Mutating a minibinder against an RNA polymerase sigma factor

The surface covered by the binder was largely helical, with hydrophobic side chains bordered by charged ones and by short loops. It belonged to an RNA polymerase sigma factor from an Omnitrophica bacterium, and the sequence used may represent a single domain. All structures and binding effects described here were computed, not measured.

Target sequence: MCEVFRLYHKRLIAFIRIYTRNLEAAEEVAQEVFLDAYNQRKEIRKASGLRPWLFTVGKRKAIRLMQRKDQSLVIAFDQEQLEEFADGHCPTQDRDLRIKQSGSLLQEAISGLKPRDRELVALRFFGGLQMNEISETMNIPIGSVGVFLNRSLEKIRNSLACQGIRPEDLME

Starting binder, 68 residues: MEIVFGPGSVAALLAAVFPGIKARDFDISEDGDDYVVRFKNSDSMRRFLRYVRRQYDYFGLDPDFRIR

Predicted complex (target, then binder):
Amino acid sequence: MCEVFRLYHKRLIAFIRIYTRNLEAAEEVAQEVFLDAYNQRKEIRKASGLRPWLFTVGKRKAIRLMQRKDQSLVIAFDQEQLEEFADGHCPTQDRDLRIKQSGSLLQEAISGLKPRDRELVALRFFGGLQMNEISETMNIPIGSVGVFLNRSLEKIRNSLACQGIRPEDLME
Amino acid sequence: MEIVFGPGSVAALLAAVFPGIKARDFDISEDGDDYVVRFKNSDSMRRFLRYVRRQYDYFGLDPDFRIR
Repeated sequence: MCEVFRLYHKRLIAFIRIYTRNLEAAEEVAQEVFLDAYNQRKEIRKASGLRPWLFTVGKRKAIRLMQRKDQSLVIAFDQEQLEEFADGHCPTQDRDLRIKQSGSLLQEAISGLKPRDRELVALRFFGGLQMNEISETMNIPIGSVGVFLNRSLEKIRNSLACQGIRPEDLME
Repeated sequence: MEIVFGPGSVAALLAAVFPGIKARDFDISEDGDDYVVRFKNSDSMRRFLRYVRRQYDYFGLDPDFRIR
């Protein structure tokens, strides 16, 4: 289990963060996932699917957490953004601010996808699942996974372009 | 010079979603499941690596790509 933690810990946090949009929440969920994996390790090995299991359970726990937070969330303005407005600047549309937040922009583009598309991208690139593992996890025919994934990537490209971000601006 | 990204890396996602970059300073191709980025010069490689490192830092990831 220690080797599995080393291989997947940071990657699982990054994956869960797509859903929670909050690093600390993603870290909490990841810890719960690894505890559950240890407790259920025999059943997971029988299914031959530790990697798909980790990311599937992580997604489910993250969504459950976010549903609880929606009820208590988020009437509060970000205090830093309030001060920025008081200074008379236009903070959220500033090109320089977007360049500083380029990682946040990619996360927002992925998080804004429809649920199927988001899961495809998250499993492939953050989870490292192979096409056959994605097919099994999502119940999608193996011959269709690539087509759906490419369509999802096109949506991300369009989302980044619609935000006024050119590739050159992200590579400063 | 080339950087190879495996299919399960955020760097491969970055390469896949910015095809306009490859028209100027980069050539991005697929080799099986891998993404291969070819750079026309060292400045282009340095800029791409800086971008990748910023994204990995944001997501808290260790580098998982190879230079060959």

At the start, the binder's first helix lay against target Val121, Phe125, Phe126 and Ile156, and the loop after it reached target Pro167 and Leu170. Its second helix met target Leu106, Gln107 and Met171. Each trial mutated the binder and was compared with the best design so far.

Trial 1. Ile3Leu and Phe59Glu together were expected to hurt binding. Binder Ile3, in the first strand, had made no lasting target contact, whereas Phe59, in the second helix, had packed against target Ala14, Leu106, Gln107 and Phe126. The variant could not be placed reliably on the target, and this trial alone could not separate the two mutations.

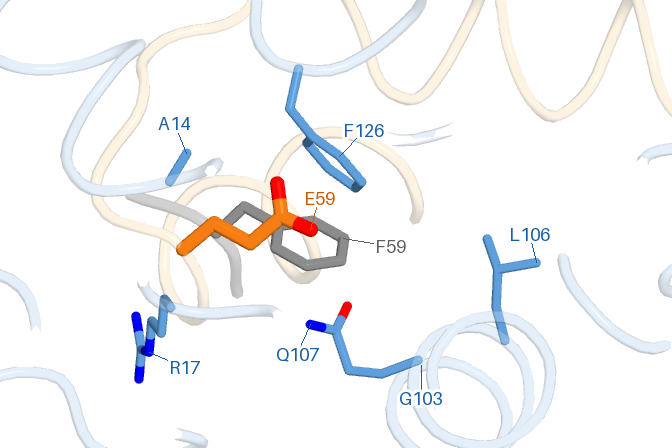
Phe59Glu near target Ala14, Leu106, Gln107 and Phe126, with the old side chain gray, the new one orange and target residues blue. Throughout, dashed lines are the polar contacts of just the one model drawn; the text follows the consensus of the predictions, so the two can differ.

Trial 2. Phe59Glu by itself gave a large predicted loss. Again no dependable complex emerged. The binder's phenyl ring had occupied a mostly nonpolar site, and a carboxylate there would probably give up both that packing and its own hydration.

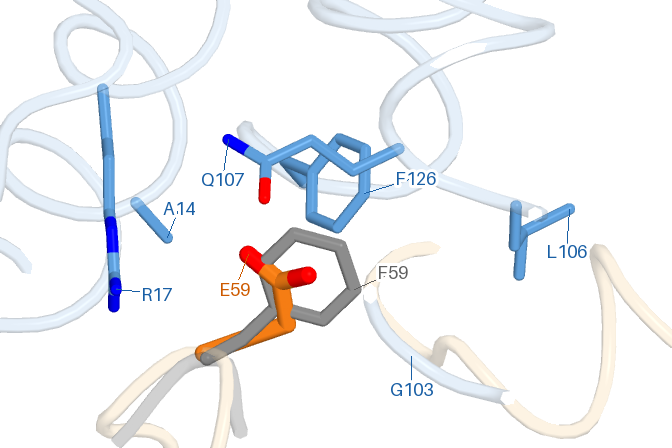
Phe59Glu with target Ala14, Leu106, Gln107 and Phe126.

Trial 3. With Val17Met and Tyr51Ala, computed binding stayed about level. In the binder's first helix, Val17 had packed on target Ile156, and methionine also reached target Leu106 and Arg157. In the second helix, Ala51 kept the tyrosine's contact with target Met171 but lost Leu170. The effects may have offset each other, or both may have been small.

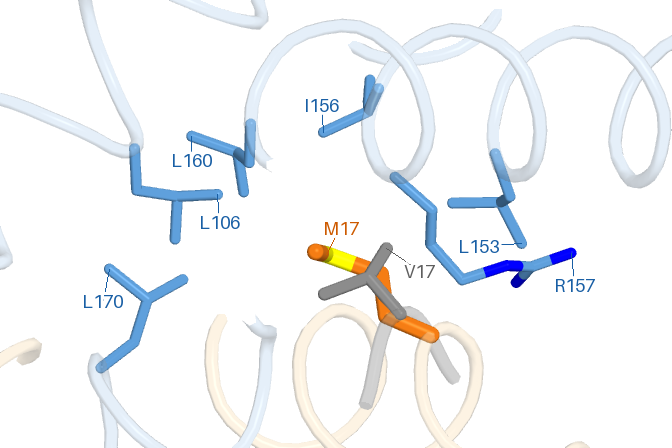
Val17Met with target Leu106, Ile156 and Arg157.

Trial 4. Tyr58Phe was expected to make little difference. This residue of the binder's second helix lost its hydrogen bond to target Gln107, but kept a backbone hydrogen bond to target Arg17 and still packed on Arg17, Gly103, Ser104 and Gln107, adding Lys100. The hydroxyl therefore seemed dispensable.

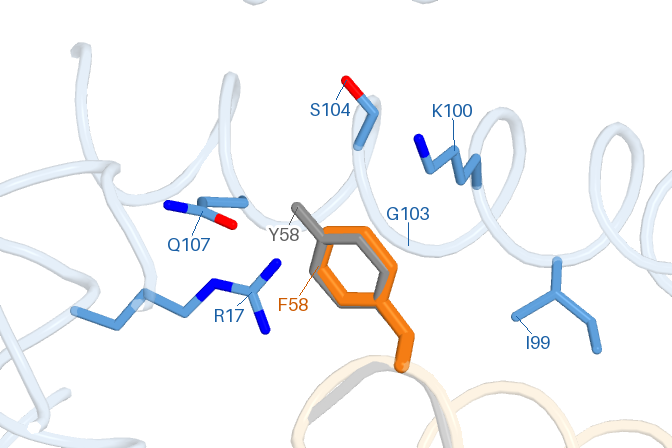
Tyr58Phe with target Arg17, Lys100, Gly103, Ser104 and Gln107.

Trial 5. Computed binding went down with Leu14Phe and Gln55Asn. Binder Leu14, in the first helix, had only grazed target Leu106, and Gln55, in the second, had hydrogen-bonded to target Ser102. The variant's position on the target was uncertain. A bulkier ring might have disturbed helix packing, or a shorter amide might have fallen out of reach.

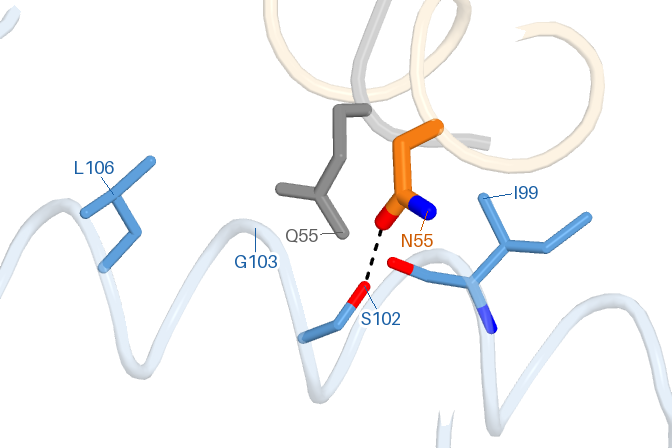
Gln55Asn with target Ser102, Gly103 and Leu106.

Trial 6. Arg24Lys brought no clear predicted change. The arginine, in a binder loop, had formed a salt bridge with target Glu168, while lysine found no steady partner. That ion pair apparently contributed little, as is common where water competes for the charges.

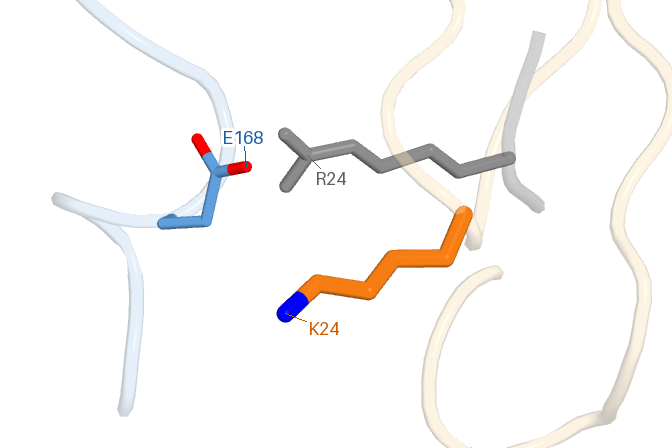
Arg24Lys with target Glu168.

Trial 7. Phe48Tyr left computed binding much as it was. In the binder's second helix, Phe48 had packed on target Met171, which tyrosine only brushed. Close packing between these two residues did not appear essential.

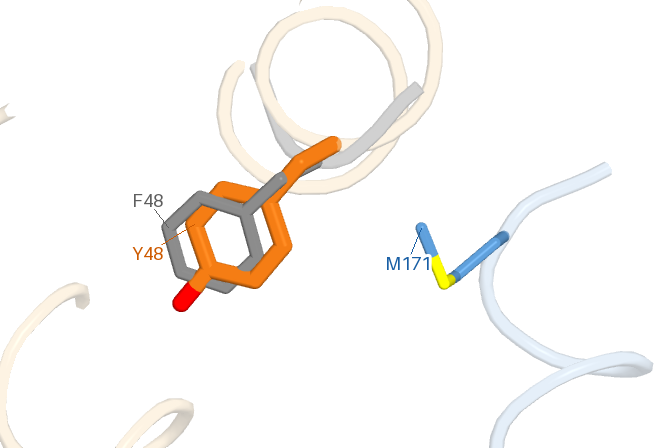
Phe48Tyr with target Met171.

Trial 8. Tyr58Arg produced a predicted loss. The binder's tyrosine had rested against target Arg17, Gly103, Ser104 and Gln107, and the variant had no trustworthy bound arrangement. Because uncharged phenylalanine had been tolerated, a positive charge near target Arg17 was a plausible cause.

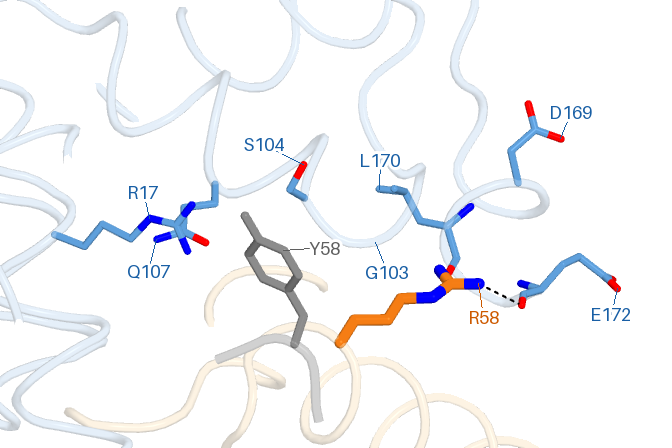
Tyr58Arg with target Arg17, Gly103, Ser104 and Gln107.

Trial 9. Gln55His was expected neither to help nor to hurt. Binder residue 55 exchanged its hydrogen bond to target Ser102 for packing on Ser102 and Leu106, and binder Tyr35 gained a hydrogen bond to target Arg124. The original bond was apparently replaceable, so the starting design remained the best design so far.

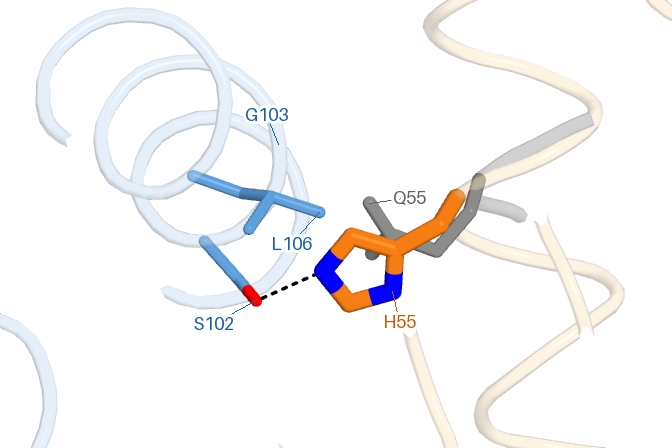
Gln55His with target Ser102, Gly103 and Leu106.

Trial 10. Ser9Asn and Val17Ile had little effect on computed binding. Binder Ser9, in the loop before the first helix, had lightly touched target Arg11 and Phe125, whereas Asn9 made a backbone-to-backbone hydrogen bond with Phe125. Binder Ile17 added target Leu153 to its contact with Ile156. The added contacts brought no net predicted benefit.

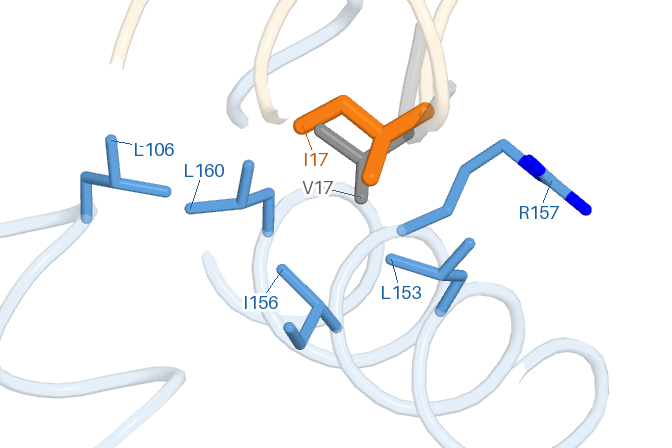
Val17Ile with target Leu106, Leu153 and Ile156.

Trial 11. Pro7Lys and Gly8Asn gave a large predicted gain. In the loop before the binder's first helix, Pro7 had packed on target Arg124, and Gly8 had made a backbone hydrogen bond to target Arg11. Lys7 only skimmed target Arg124 and Phe125, but Asn8 packed on Arg124 and Gly128 and hydrogen-bonded to the Gly128 backbone. A small amide suits an exposed main chain, although removing proline could also have let the loop settle differently. Both mutations were carried forward.

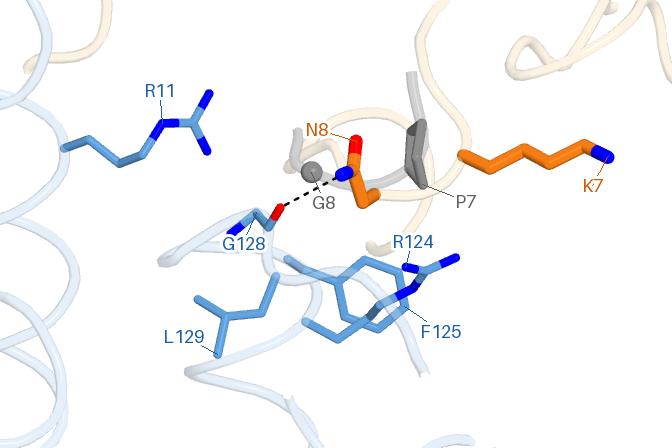
Pro7Lys and Gly8Asn with target Arg11, Arg124, Phe125 and Gly128.

Trial 12. Computed binding fell sharply with Ala12Leu and Phe18Glu. In the binder's first helix, Leu12 packed on target Phe125 as alanine had. In the following loop, Phe18 had packed on target Pro167 and Met171, but glutamate made only glancing contact with Pro167 and Leu170. Placing a charge on this hydrophobic patch was the likelier cause, though neither mutation was tested alone.

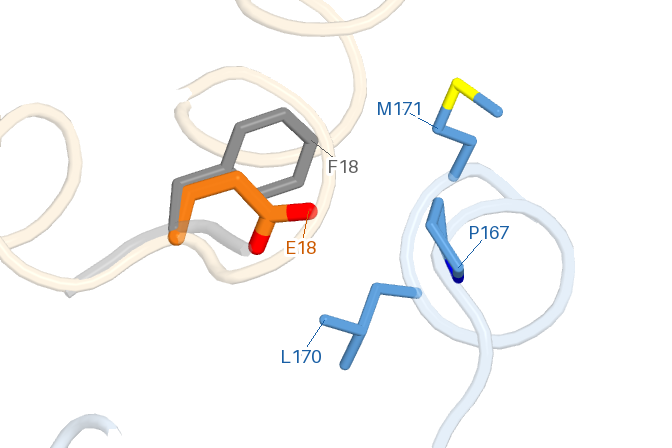
Phe18Glu with target Pro167, Leu170 and Met171.

Trial 13. Tyr58Leu was expected to help. Binder Leu58 retained the backbone hydrogen bond to target Arg17 and the packing on Ser104, but gave up the tyrosine's other contacts with Arg17, Gly103 and Gln107. Elsewhere, binder Val17 gained target Leu106, while binder Pro19 and Gln55 engaged target Leu170. The smaller, helix-favoring side chain may have let the binder seat better. The mutation joined Lys7 and Asn8 in the best design so far.

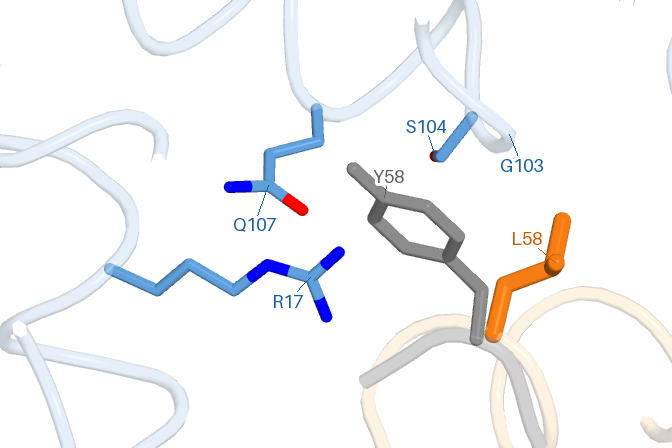
Tyr58Leu with target Arg17, Gly103, Ser104 and Gln107.

Trial 14. Phe59Tyr led to a predicted loss. Binder Tyr59 still packed on target Gln107 and Phe126 and reached Ala14, but it lost Leu106, as did binder Val17. Even a hydroxyl seemed to suit this nonpolar site poorly, through its polarity or its added length.

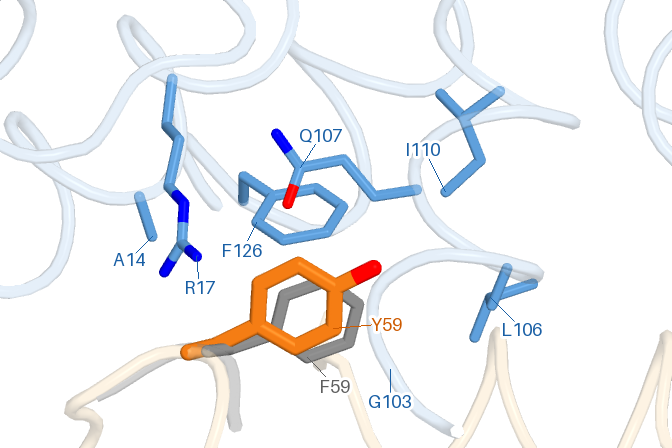
Phe59Tyr with target Ala14, Leu106, Gln107 and Phe126.

Trial 15. Ser9Met and Phe59Gln were expected to hurt greatly. Binder Ser9 had scarcely met target Phe125, whereas Phe59 had packed on target Leu106, Gln107 and Phe126. No convincing complex was obtained. The result fitted the earlier polar replacements at position 59, but Met9 could have contributed.

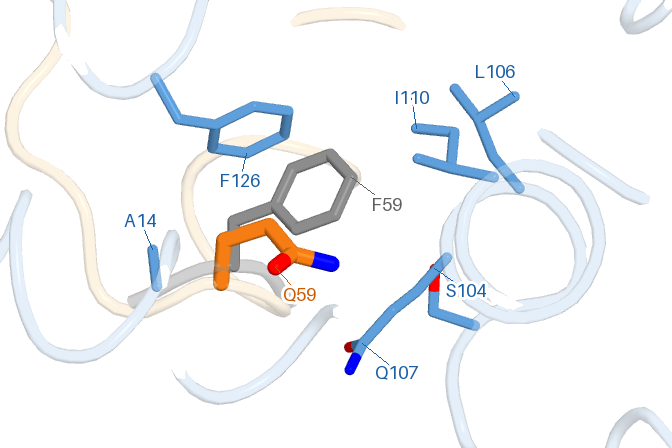
Phe59Gln, with the variant laid onto the earlier design's pose, near target Leu106, Gln107 and Phe126.

Trial 16. After Lys7Ile, computed binding was essentially unchanged. Both binder side chains made only slight contact with target Arg124 and Phe125. The predicted gain in trial 11 therefore probably owed little to lysine's charge, and more to Asn8 or the removal of proline.

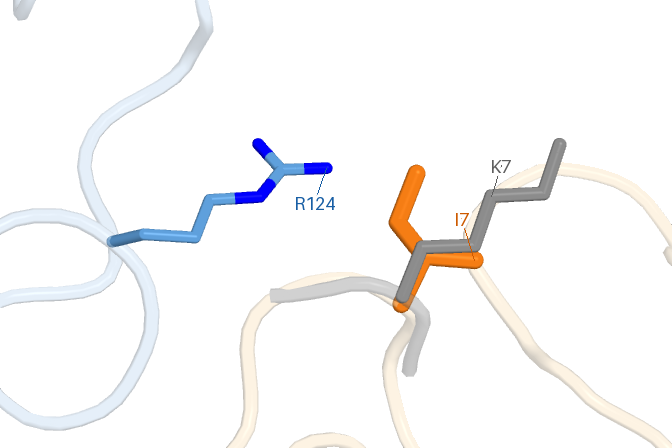
Lys7Ile with target Arg124.

Trial 17. Leu14Ile lowered computed binding. Either binder residue just grazed target Leu106, so direct contact did not explain the result. Binder Val17 lost target Leu106, and binder Pro19 lost target Leu170. Since the variant containing Phe14 had also fared worse, leucine's shape may have helped position the first helix.

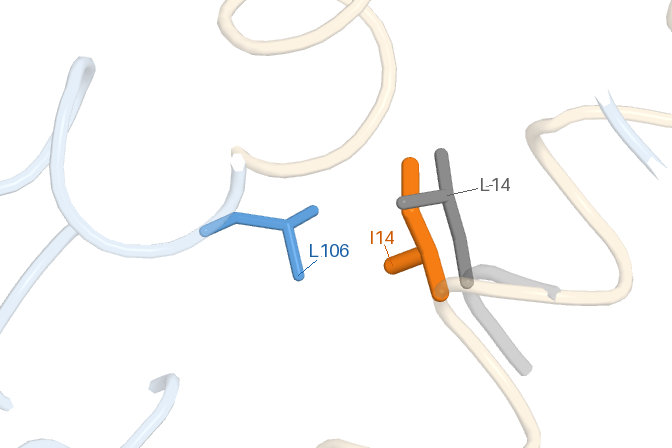
Leu14Ile with target Leu106.

Trial 18. A predicted loss followed Asn8Gly and Leu58Lys. Binder Gly8 lacked the hydrogen bond to target Gly128 and lay only loosely against it and Arg124. Binder Lys58 still packed on target Ser104 but lost the backbone hydrogen bond to target Arg17. Either the missing amide or the new positive charge could have been responsible.

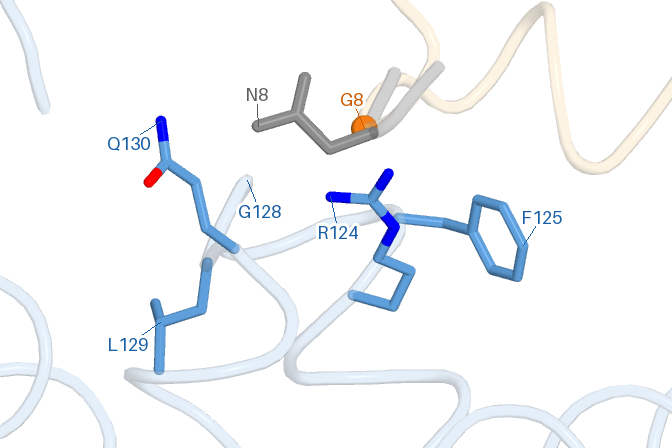
Asn8Gly with target Arg124, Phe125 and Gly128.

Trial 19. Leu61Met was neutral for computed binding. In the loop after the binder's second helix, leucine had packed on target Lys10, Arg11 and Ala14. Methionine kept the last two and exchanged Lys10 for target Phe126, suggesting room for either nonpolar chain. It was not carried forward.

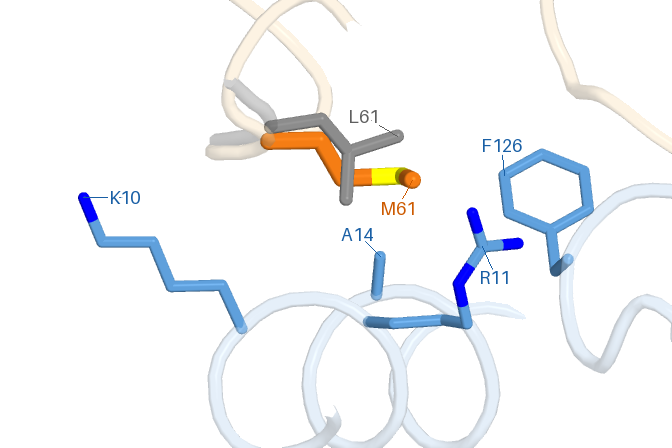
Leu61Met with target Lys10, Arg11, Ala14 and Phe126.

The best design overall came from trial 13 and carried Pro7Lys, Gly8Asn and Tyr58Leu. Its interface was modelled with confidence, and it represented a large predicted gain over the start.

Final binder: MEIVFGKNSVAALLAAVFPGIKARDFDISEDGDDYVVRFKNSDSMRRFLRYVRRQYDLFGLDPDFRIR

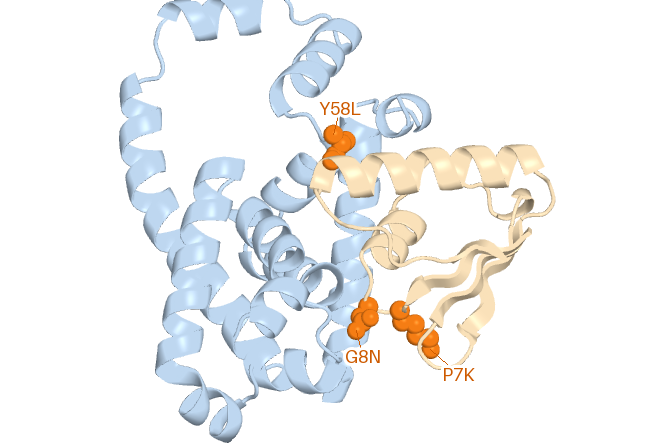
The whole final complex, with the target pale blue, the binder pale orange and side chains that differ from the start as orange spheres.

The predictions favored a hydrophobic center with selected hydrogen bonds at its edge. The clearest preference was for phenylalanine at binder position 59, against target Leu106, Gln107 and Phe126. Binder Phe18 on target Pro167 and Met171 probably mattered too. Binder Val10, Ala12 and Leu13 covered target Phe125 and Phe126, although their individual contributions were not isolated. At the edge, the favored binder loop had Asn8 bonding to the backbone of target Gly128, with either lysine or isoleucine at position 7. Binder position 58 did best with a compact, uncharged leucine, and position 14 with its original leucine. Variants with other nonpolar residues at binder positions 17 and 61 were tolerated.

The predictions argued against polar or charged side chains at binder position 59, a positive charge at 58, isoleucine at 14 and, less certainly, a negative charge at 18. They also favored fit over sheer extent of contact, since Leu58 touched less of the target than tyrosine had and computed binding still went up.